# Reading a nanobody interface with a bacterial cupin

The target is a bacterial cupin: MDNRSHREFHPVDPDDGWQVPSGYPDGIQQKVLAGGLDEGGRRGLRTRLLRFDPGSFTTRPFVHDYWEEVVLVSGDLEVGGQPFTPLTYACRPPGVAHGPFRSVGGCVLFEVHYFGPGEGDPA

The starting binder is a nanobody of 117 residues: QVQLQESGGGLVEAGGSLRLSCLGSGLISGNLPMGWFRQAPGKEREFVASISGNGGSTNYADSVKGRFTISRDNAKNTVYLQMSSLKPEDTAVYYCAGNRIGYGTVWGQGTQVTVSS

A model of the two together, with the target as the first chain:
């Protein structure tokens, strides 16, 4: 897991460091800004950017076991058939289905992922 | 200034071919995912094709799959759309677009493609 050490204001490179997350379609990439998740251990915190290529979409809703807070910061995003533009915010508890997603011109989301208090703690 | 400039449109007979180019400048760089879209008169703009920043992944609308090919030359900041087996239904203004964080979605001015029967 990457450390969430103190980092003051610094430029985020908009061009390099994008990777397709495991299980995502090629048209959707992430850039991790801080931290990381151990989903098997149900612990960690992740702050990332998520980018949709123009015309990209998913066919099924997403469901995951971590909390997700997300801001649409750039572009356009359709969620479950409803269109959104910046700035738009969502907070999703674990297990809440969300999507499917579509972006016409492409978009970027700012996302924070975490598990609730006590999740993943040693016994 | 950030701009996208399409070129290569024109009049072509059905069954013919055209190659469109989309030249980026300013903050639009060679690692940006890009898309081609088209808009026929009286219709909404529709997706045609997209390409990943490094060119390794492409996607196409069903209506053009097998006939159109998107590619890119990142050294030239250019994305291409090779169109073949053109049909009158492909007549439209073709736009390229990309979205850059911190700047927003950028659309080109468009290039007209007219396919005669």
């Amino acid at each position: 897991m990457d450390n969430r050490s103190h980092r003051e204001f610094h430029p985020v490179d908009p061009d390099d460091g994008w990777q397709v997350p495991s299980g995502y379609p090629d048209g959707i990439q992430q850039k991790v800004l801080a931290g990381g998740l151990d989903e098997g251990g149900r612990r960690g915190l992740r702050t990332r950017l998520l980018r949709f290529d123009p015309g990209s979409f998913t066919t099924r809703p997403f469901v995951h076991d971590y909390w997700e807070e997300v801001v649409l910061v750039s572009g356009d995003l359709e969620v479950g058939g409803q269109p959104f533009t910046p700035l738009t915010y969502a907070c999703r508890p674990p297990g809440v289905a969300h999507g499917p997603f579509r972006s016409v011109g492409g978009c970027v989301l700012f996302e924070v992922h975490y598990f609730g208090p006590g999740e993943g703690d040693p016994a | 200034q950030v701009q996208l400039q399409e070129s290569g449109g024109g009049l072509v007979e059905a069954g013919g071919s055209l190659r469109l180019s989309c030249l980026g400048s300013g903050l639009i760089s060679g690692n940006l995912p890009m898309g081609w879209f088209r808009q026929a008169p009286g219709k909404e703009r529709e997706f045609v094709a997209s390409i990943s920043g490094n060119g390794g992944s492409t996607n196409y609308a069903d209506s053009v799959k097998g006939r159109f090919t998107i590619s890119r030359d990142n050294a030239k900041n250019t994305v291409y759309l090779q169109m073949s087996s053109l049909k009158p239904e492909d007549t439209a203004v073709y736009y390229c677009a990309g979205n850059r964080i911190g700047y927003g979605t950028v659309w080109g001015q468009g290039t007209q493609v007219t396919v005669s029967s």

The site combines target strand residues, including Leu49, Ser74 and Val108, with loops around Pro14, Asp26, Pro54 and Gly105. Numbering runs sequentially along each chain, with no antibody scheme. Every mutation is in the binder, whose three binding loops are CDR1, CDR2 and CDR3, and each step starts from the current lead, the best design so far. All structures and binding verdicts here are computed, not measured.

## The CDR loops near target Ser74 and Asp53

Asn99 in CDR3 hydrogen-bonds to target Ser74 and rests against Gly106. What is the verdict on valine in place of Asn99?

Unfavorable: predicted binding is far weaker. No reliable pose emerges, so new contacts cannot be read. Valine's side chain cannot form a hydrogen bond, which may explain the loss.

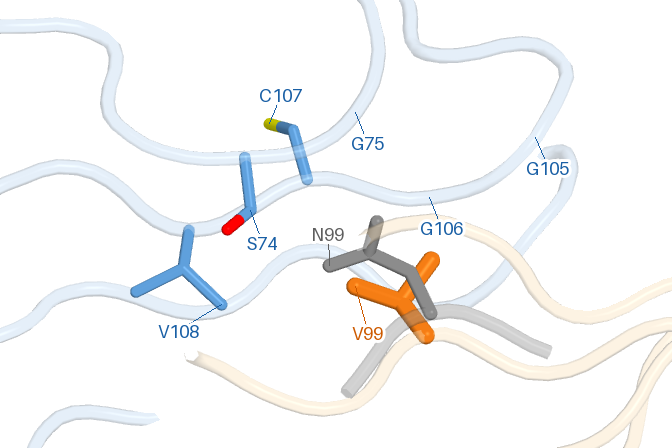
Valine in place of Asn99 near target Ser74 and Gly106, with the old side chain gray, the new one orange and target residues blue. Throughout, dashed lines are the polar contacts of just the one model drawn; the text goes by what most predictions agree on, which may be fewer bonds.

Next door, binder Arg100 lies against target Pro14. Does glutamate in place of Asn99, with proline in place of Arg100, tend to improve or spoil binding?

The pair is predicted to spoil it badly, leaving the binder's placement uncertain. Glutamate adds length and charge while proline restricts the backbone, and either could be responsible.

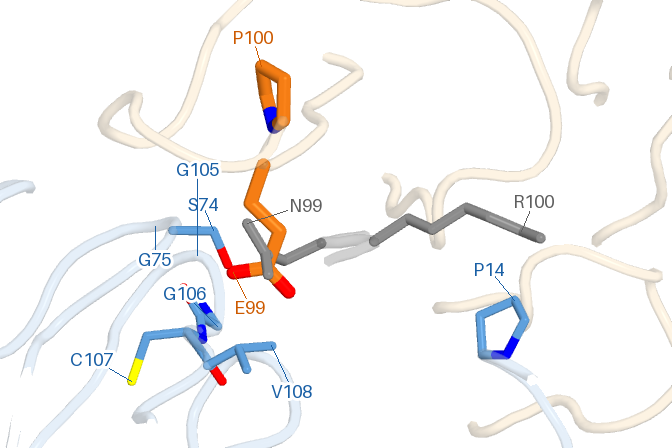
Glutamate in place of Asn99 and proline in place of Arg100, near target Pro14 and Ser74.

Ser52 in CDR2 only grazes target Asp53. Is complex formation favored or disfavored by lysine in place of Ser52?

Strongly disfavored in the prediction, with no dependable pose. Lysine could in principle pair with aspartate, but its long side chain may not fit here.

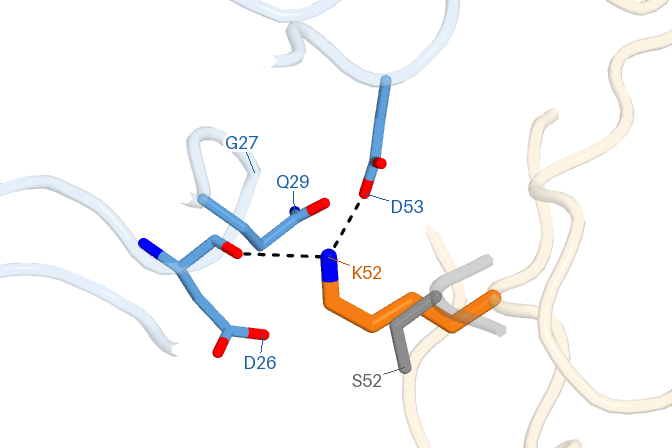
Lysine in place of Ser52, near target Asp26 and Asp53.

Binder Asn31 meets target Asp15, binder Ser57 brushes target Asp26, and binder Asn99 bonds to target Ser74. Is a variant with phenylalanine in place of Asn31, threonine in place of Ser57 and serine in place of Asn99 better, worse or the same as the current lead?

Worse, as modelled. The pose shifts, and Phe31 reaches target Val12, Pro14, Trp18 and Leu49. Thr57 has no stable partner, Ser99 lacks the hydrogen bond, and binder Ile101 leaves target Val108. These losses may outweigh the new contacts.

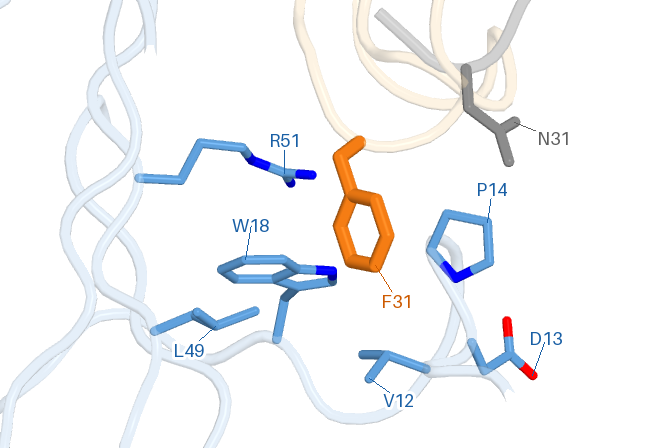
Phenylalanine in place of Asn31 near target Pro14, Trp18 and Leu49, with the old binder laid onto the new pose.

## CDR3 and CDR1 beside target Gly105 and Pro14

Thr105 in CDR3 sits against target Gly105. Would you expect asparagine in place of Thr105 to destabilize the complex?

No, predicted stability stays about the same, and the mutation is not kept. Asn105 retains the contact and adds a hydrogen bond to target Asp76, which perhaps only repays the cost of displacing water.

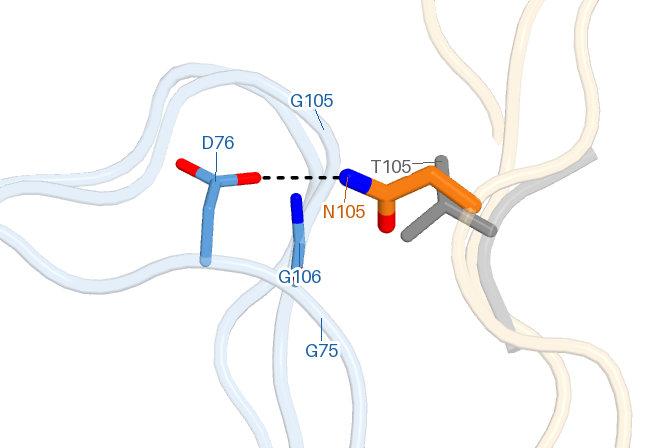
Asparagine in place of Thr105, near target Asp76 and Gly105.

Binder Asn99 and Arg100 meet target Ser74 and Pro14, while binder Ile101 touches target Val73 and Val108. What is the verdict on isoleucine in place of Asn99, aspartate in place of Arg100 and leucine in place of Ile101?

Unfavorable: computed binding is much weaker, with no trustworthy pose. Removing the amide at 99 and reversing the charge at 100 are both plausible causes.

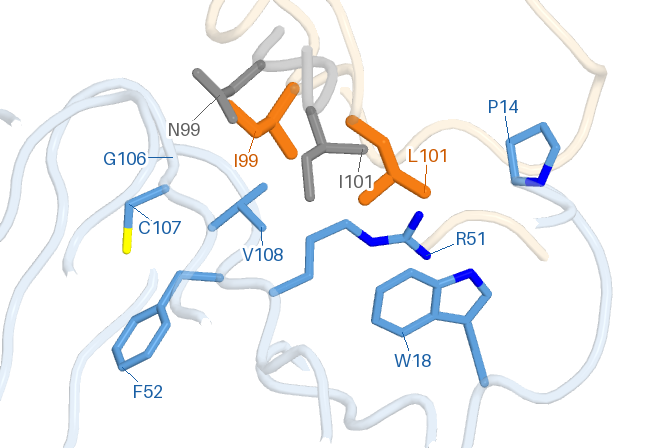
Isoleucine in place of Asn99 and leucine in place of Ile101, near target Pro14, Gly106 and Val108.

Binder Asn31 and Thr105 contact target Asp15 and Gly105, and binder Ala97 just reaches target Pro54. Do isoleucine in place of Asn31, proline in place of Ala97 and valine in place of Thr105 improve or spoil binding?

They are predicted to spoil it severely, and the pose is unresolved. Proline may disturb the strand entering CDR3, though this step cannot separate the mutations.

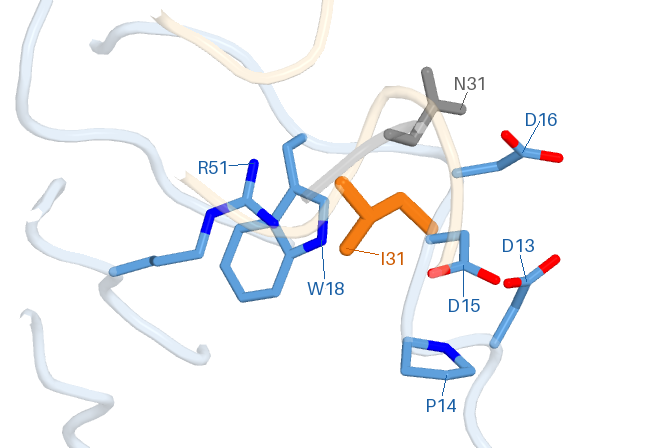
Isoleucine in place of Asn31 near target Asp15, with the variant laid onto the earlier pose.

## CDR2 facing target Asp53 and Asp26

Binder Ser52 and Ser57 lightly touch target Asp53 and Asp26, respectively. Do threonine in place of Ser52 and arginine in place of Ser57 favor or disfavor complex formation?

The prediction strongly disfavors it and offers no firm arrangement. Added bulk at either position might outweigh any attraction between arginine and the nearby acids.

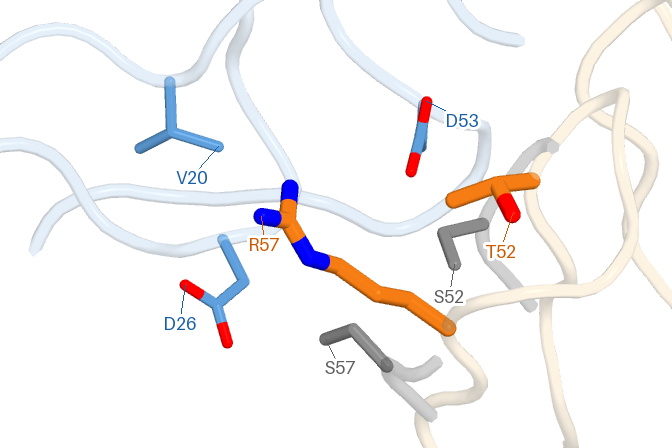
Threonine in place of Ser52 and arginine in place of Ser57, near target Asp26 and Asp53.

Binder Ser52 skims target Asp53, binder Ile101 meets target Val73 and Val108, and binder Gly102 has no lasting contact. How does a variant with threonine in place of Ser52, leucine in place of Ile101 and isoleucine in place of Gly102 compare with the current lead?

It is computed to be far worse, without a settled pose. Crowding at 52 or lost flexibility at 102 could contribute.

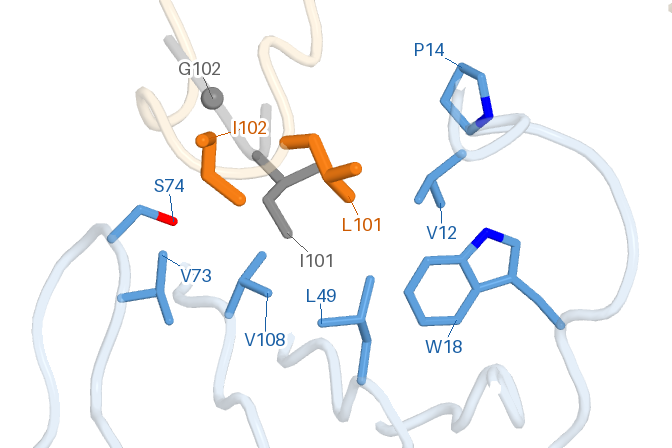
Leucine in place of Ile101 and isoleucine in place of Gly102, near target Leu49, Val73 and Val108.

Binder Ser52, Ser57 and Gly104 make glancing contact with target Asp53, Asp26 and Ser74, respectively. Would threonine in place of both Ser52 and Ser57, with methionine in place of Gly104, destabilize the complex?

Yes, the modelled complex is greatly destabilized and its geometry uncertain. Every variant that enlarges Ser52 fares poorly, suggesting limited room, although threonine is never tested there alone.

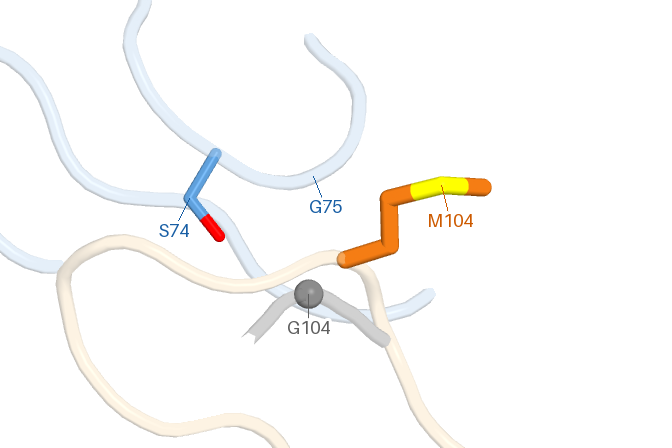
Methionine in place of Gly104 near target Ser74 and Gly75, with the variant laid onto the earlier pose.

## Along CDR3

The current lead is still the starting design, whose Arg100 leans on target Pro14. What is the verdict on glutamate in place of Arg100?

Unfavorable: expected binding is far weaker, and no clear pose forms. Target Asp15 is nearby, so repulsion between negative charges is a reasonable inference.

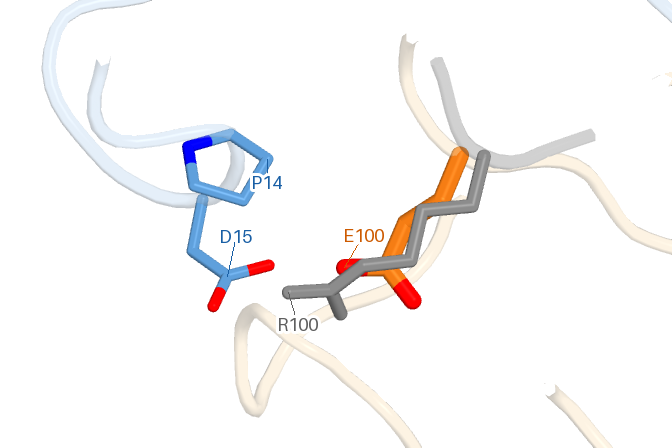
Glutamate in place of Arg100 near target Pro14 and Asp15, with the variant laid onto the earlier pose.

Binder Gly98 grazes target Pro54 and Gly105. Does isoleucine in place of Gly98 tend to improve or spoil binding?

It spoils predicted binding by a wide margin, with no reliable placement. The position may need glycine's small size or its backbone freedom.

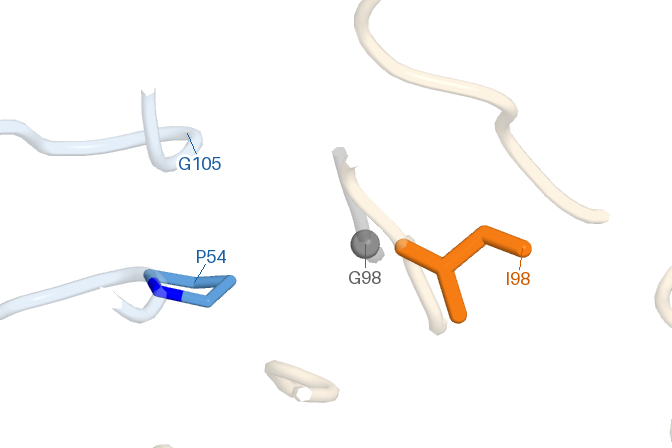
Isoleucine in place of Gly98, near target Pro54 and Gly105.

Binder Ile101 contacts target Val73 and Val108, binder Gly104 brushes target Ser74, and binder Thr105 meets target Gly105. Is complex formation favored or disfavored by leucine in place of Ile101, with serine in place of both Gly104 and Thr105?

Heavily disfavored, as computed. No dependable contacts are available to explain it, though losing glycine at 104 could alter the loop's shape.

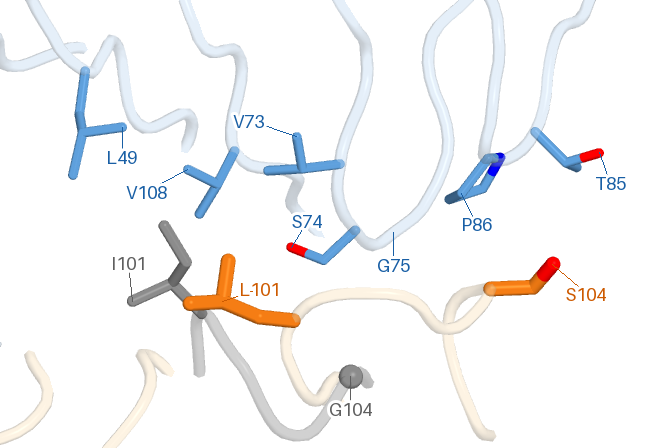
Leucine in place of Ile101 and serine in place of Gly104, near target Val73, Ser74 and Val108.

At the base of CDR3, Ala97 scarcely reaches target Pro54. Is valine in place of Ala97 better, worse or the same for binding?

Better in the prediction, and this variant becomes the current lead. Val97 fits against target Pro54 and Gly105, although binder Phe37 loses its contact with that proline. The extra methyl groups probably fill a small gap.

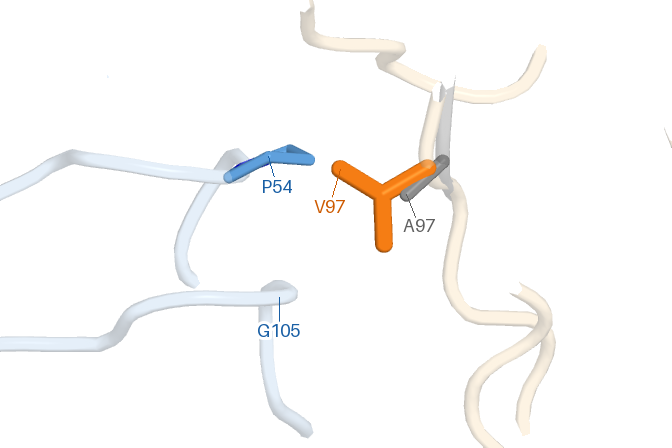
Valine in place of Ala97, near target Pro54 and Gly105.

## The CDR loops around target Pro14 and Pro54

In this lead, binder Ser50 only skims target Pro54, and binder Ile101 touches target Leu49, Val73 and Val108. Would arginine in place of Ser50 and leucine in place of Ile101 destabilize the complex?

No, it is predicted to be stabilized, and both mutations carry forward. Arg50 hydrogen-bonds to the backbone of target Gly55 and lies against Ser56. Leu101 trades target Val73 for Pro14, keeping Leu49 and Val108. Binder Phe37 gains contact with target Pro54 and Gly55, while binder Asn99 loses its packing against target Ser74 but keeps the hydrogen bond. Arginine's reach, leucine's shape or both may account for the gain.

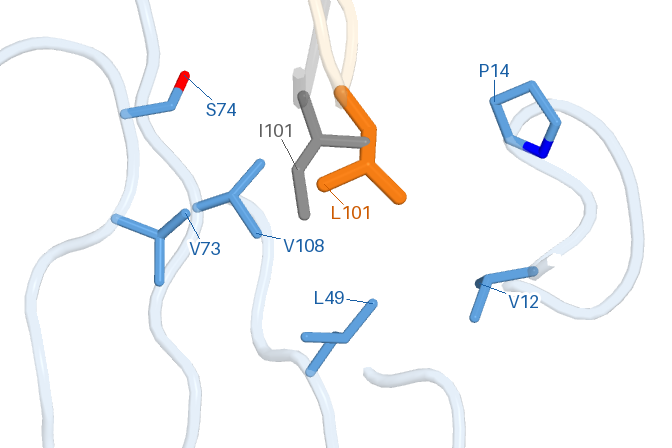
Leucine in place of Ile101, near target Pro14, Leu49 and Val108.

Binder Gly104 still makes only slight contact with target Ser74. What is the verdict on tryptophan in place of Gly104?

Unfavorable: modelled binding is much weaker, with no convincing pose. Together with the methionine and serine variants, this suggests the loop needs glycine here.

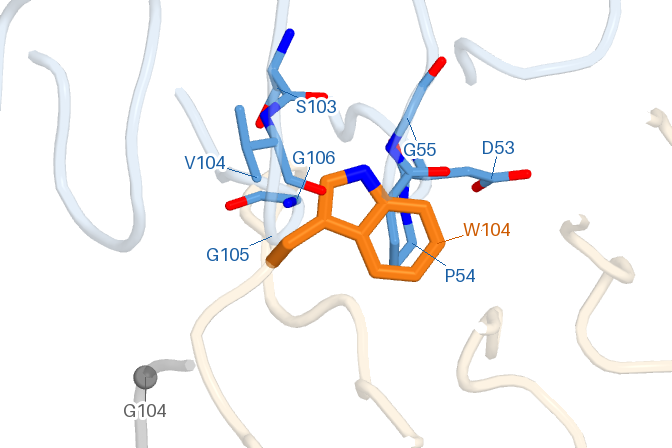
Tryptophan in place of Gly104 near target Pro54 and Val104, with the variant laid onto the earlier pose.

Gly30 and Leu32 in CDR1 have no persistent target contacts, and binder Ser57 grazes target Asp26. Do serine in place of Gly30, proline in place of Leu32 and threonine in place of Ser57 improve or spoil binding?

They are predicted to improve it, and all three join the current lead. Ser30 meets target Pro14, Thr57 settles against target Asp26, and binder Asn31 gains a backbone hydrogen bond to target Asp15. Binder Arg100 loses a salt bridge it had with that aspartate, and binder Phe37 leaves target Gly55. Pro32 has no steady partner but may stiffen CDR1, and the credit cannot be divided.

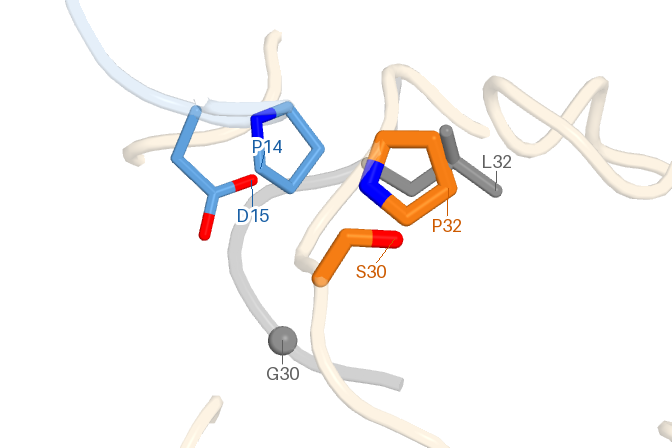
Serine in place of Gly30 and proline in place of Leu32 near target Pro14 and Asp15, with the old binder laid onto the new pose.

Binder Gly98 brushes target Pro54 and Gly105, while binder Asn99 bonds to target Ser74 and touches Gly106. Is tryptophan in place of both Gly98 and Asn99 better, worse or the same as the current lead?

Far worse, as computed, so the lead stands. The pose is uncertain, but two large rings probably crowd the loop and sacrifice asparagine's hydrogen bond.

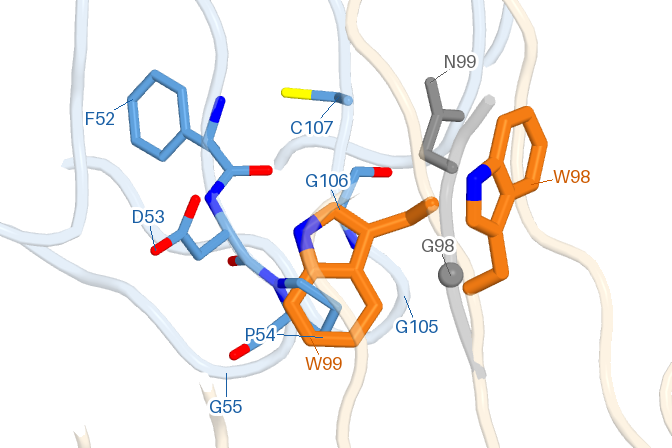
Tryptophan in place of Gly98 and Asn99 near target Pro54, Gly105 and Gly106, with the variant laid onto the earlier pose.

## The whole interface

The best design overall is: QVQLQESGGGLVEAGGSLRLSCLGSGLISSNPPMGWFRQAPGKEREFVARISGNGGTTNYADSVKGRFTISRDNAKNTVYLQMSSLKPEDTAVYYCVGNRLGYGTVWGQGTQVTVSS

It carries Ser30, Pro32, Arg50, Thr57, Val97 and Leu101. It is predicted to bind far better than the starting nanobody, with a confidently modelled interface.

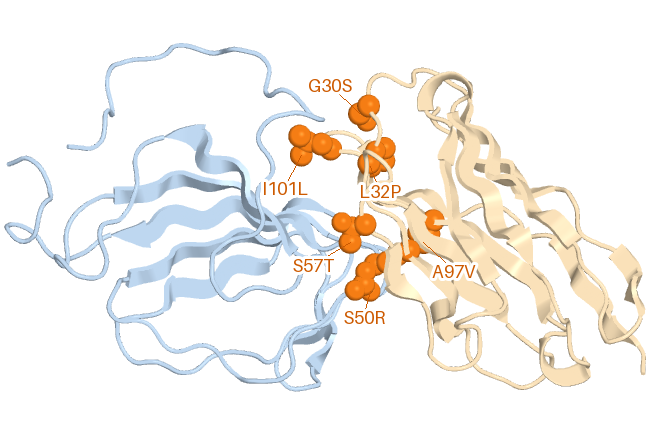
The final complex, with the target pale blue, the binder pale orange and side chains that differ from the start as orange spheres.

The predictions favor a closely fitted CDR3: valine at 97 against target Pro54 and Gly105, asparagine at 99 bonding to target Ser74, and an aliphatic side chain at 101 against target Leu49 and Val108. Binder position 105 accepts threonine or asparagine.

Around this center, they favor binder Arg50 reaching the backbone of target Gly55, binder Thr57 against target Asp26, and a CDR1 with Ser30 and Pro32 beside target Pro14 and Asp15, although these gains come only from combined mutations. Binder Pro33 rests on target Arg51 and Asp53, and the framework aromatics Phe37, Phe47 and Trp107 cover target Val104 and Gly55.

The predictions argue against replacing binder Asn99, putting an acid at 100, enlarging Ser52, or adding side chains at Gly98 and Gly104.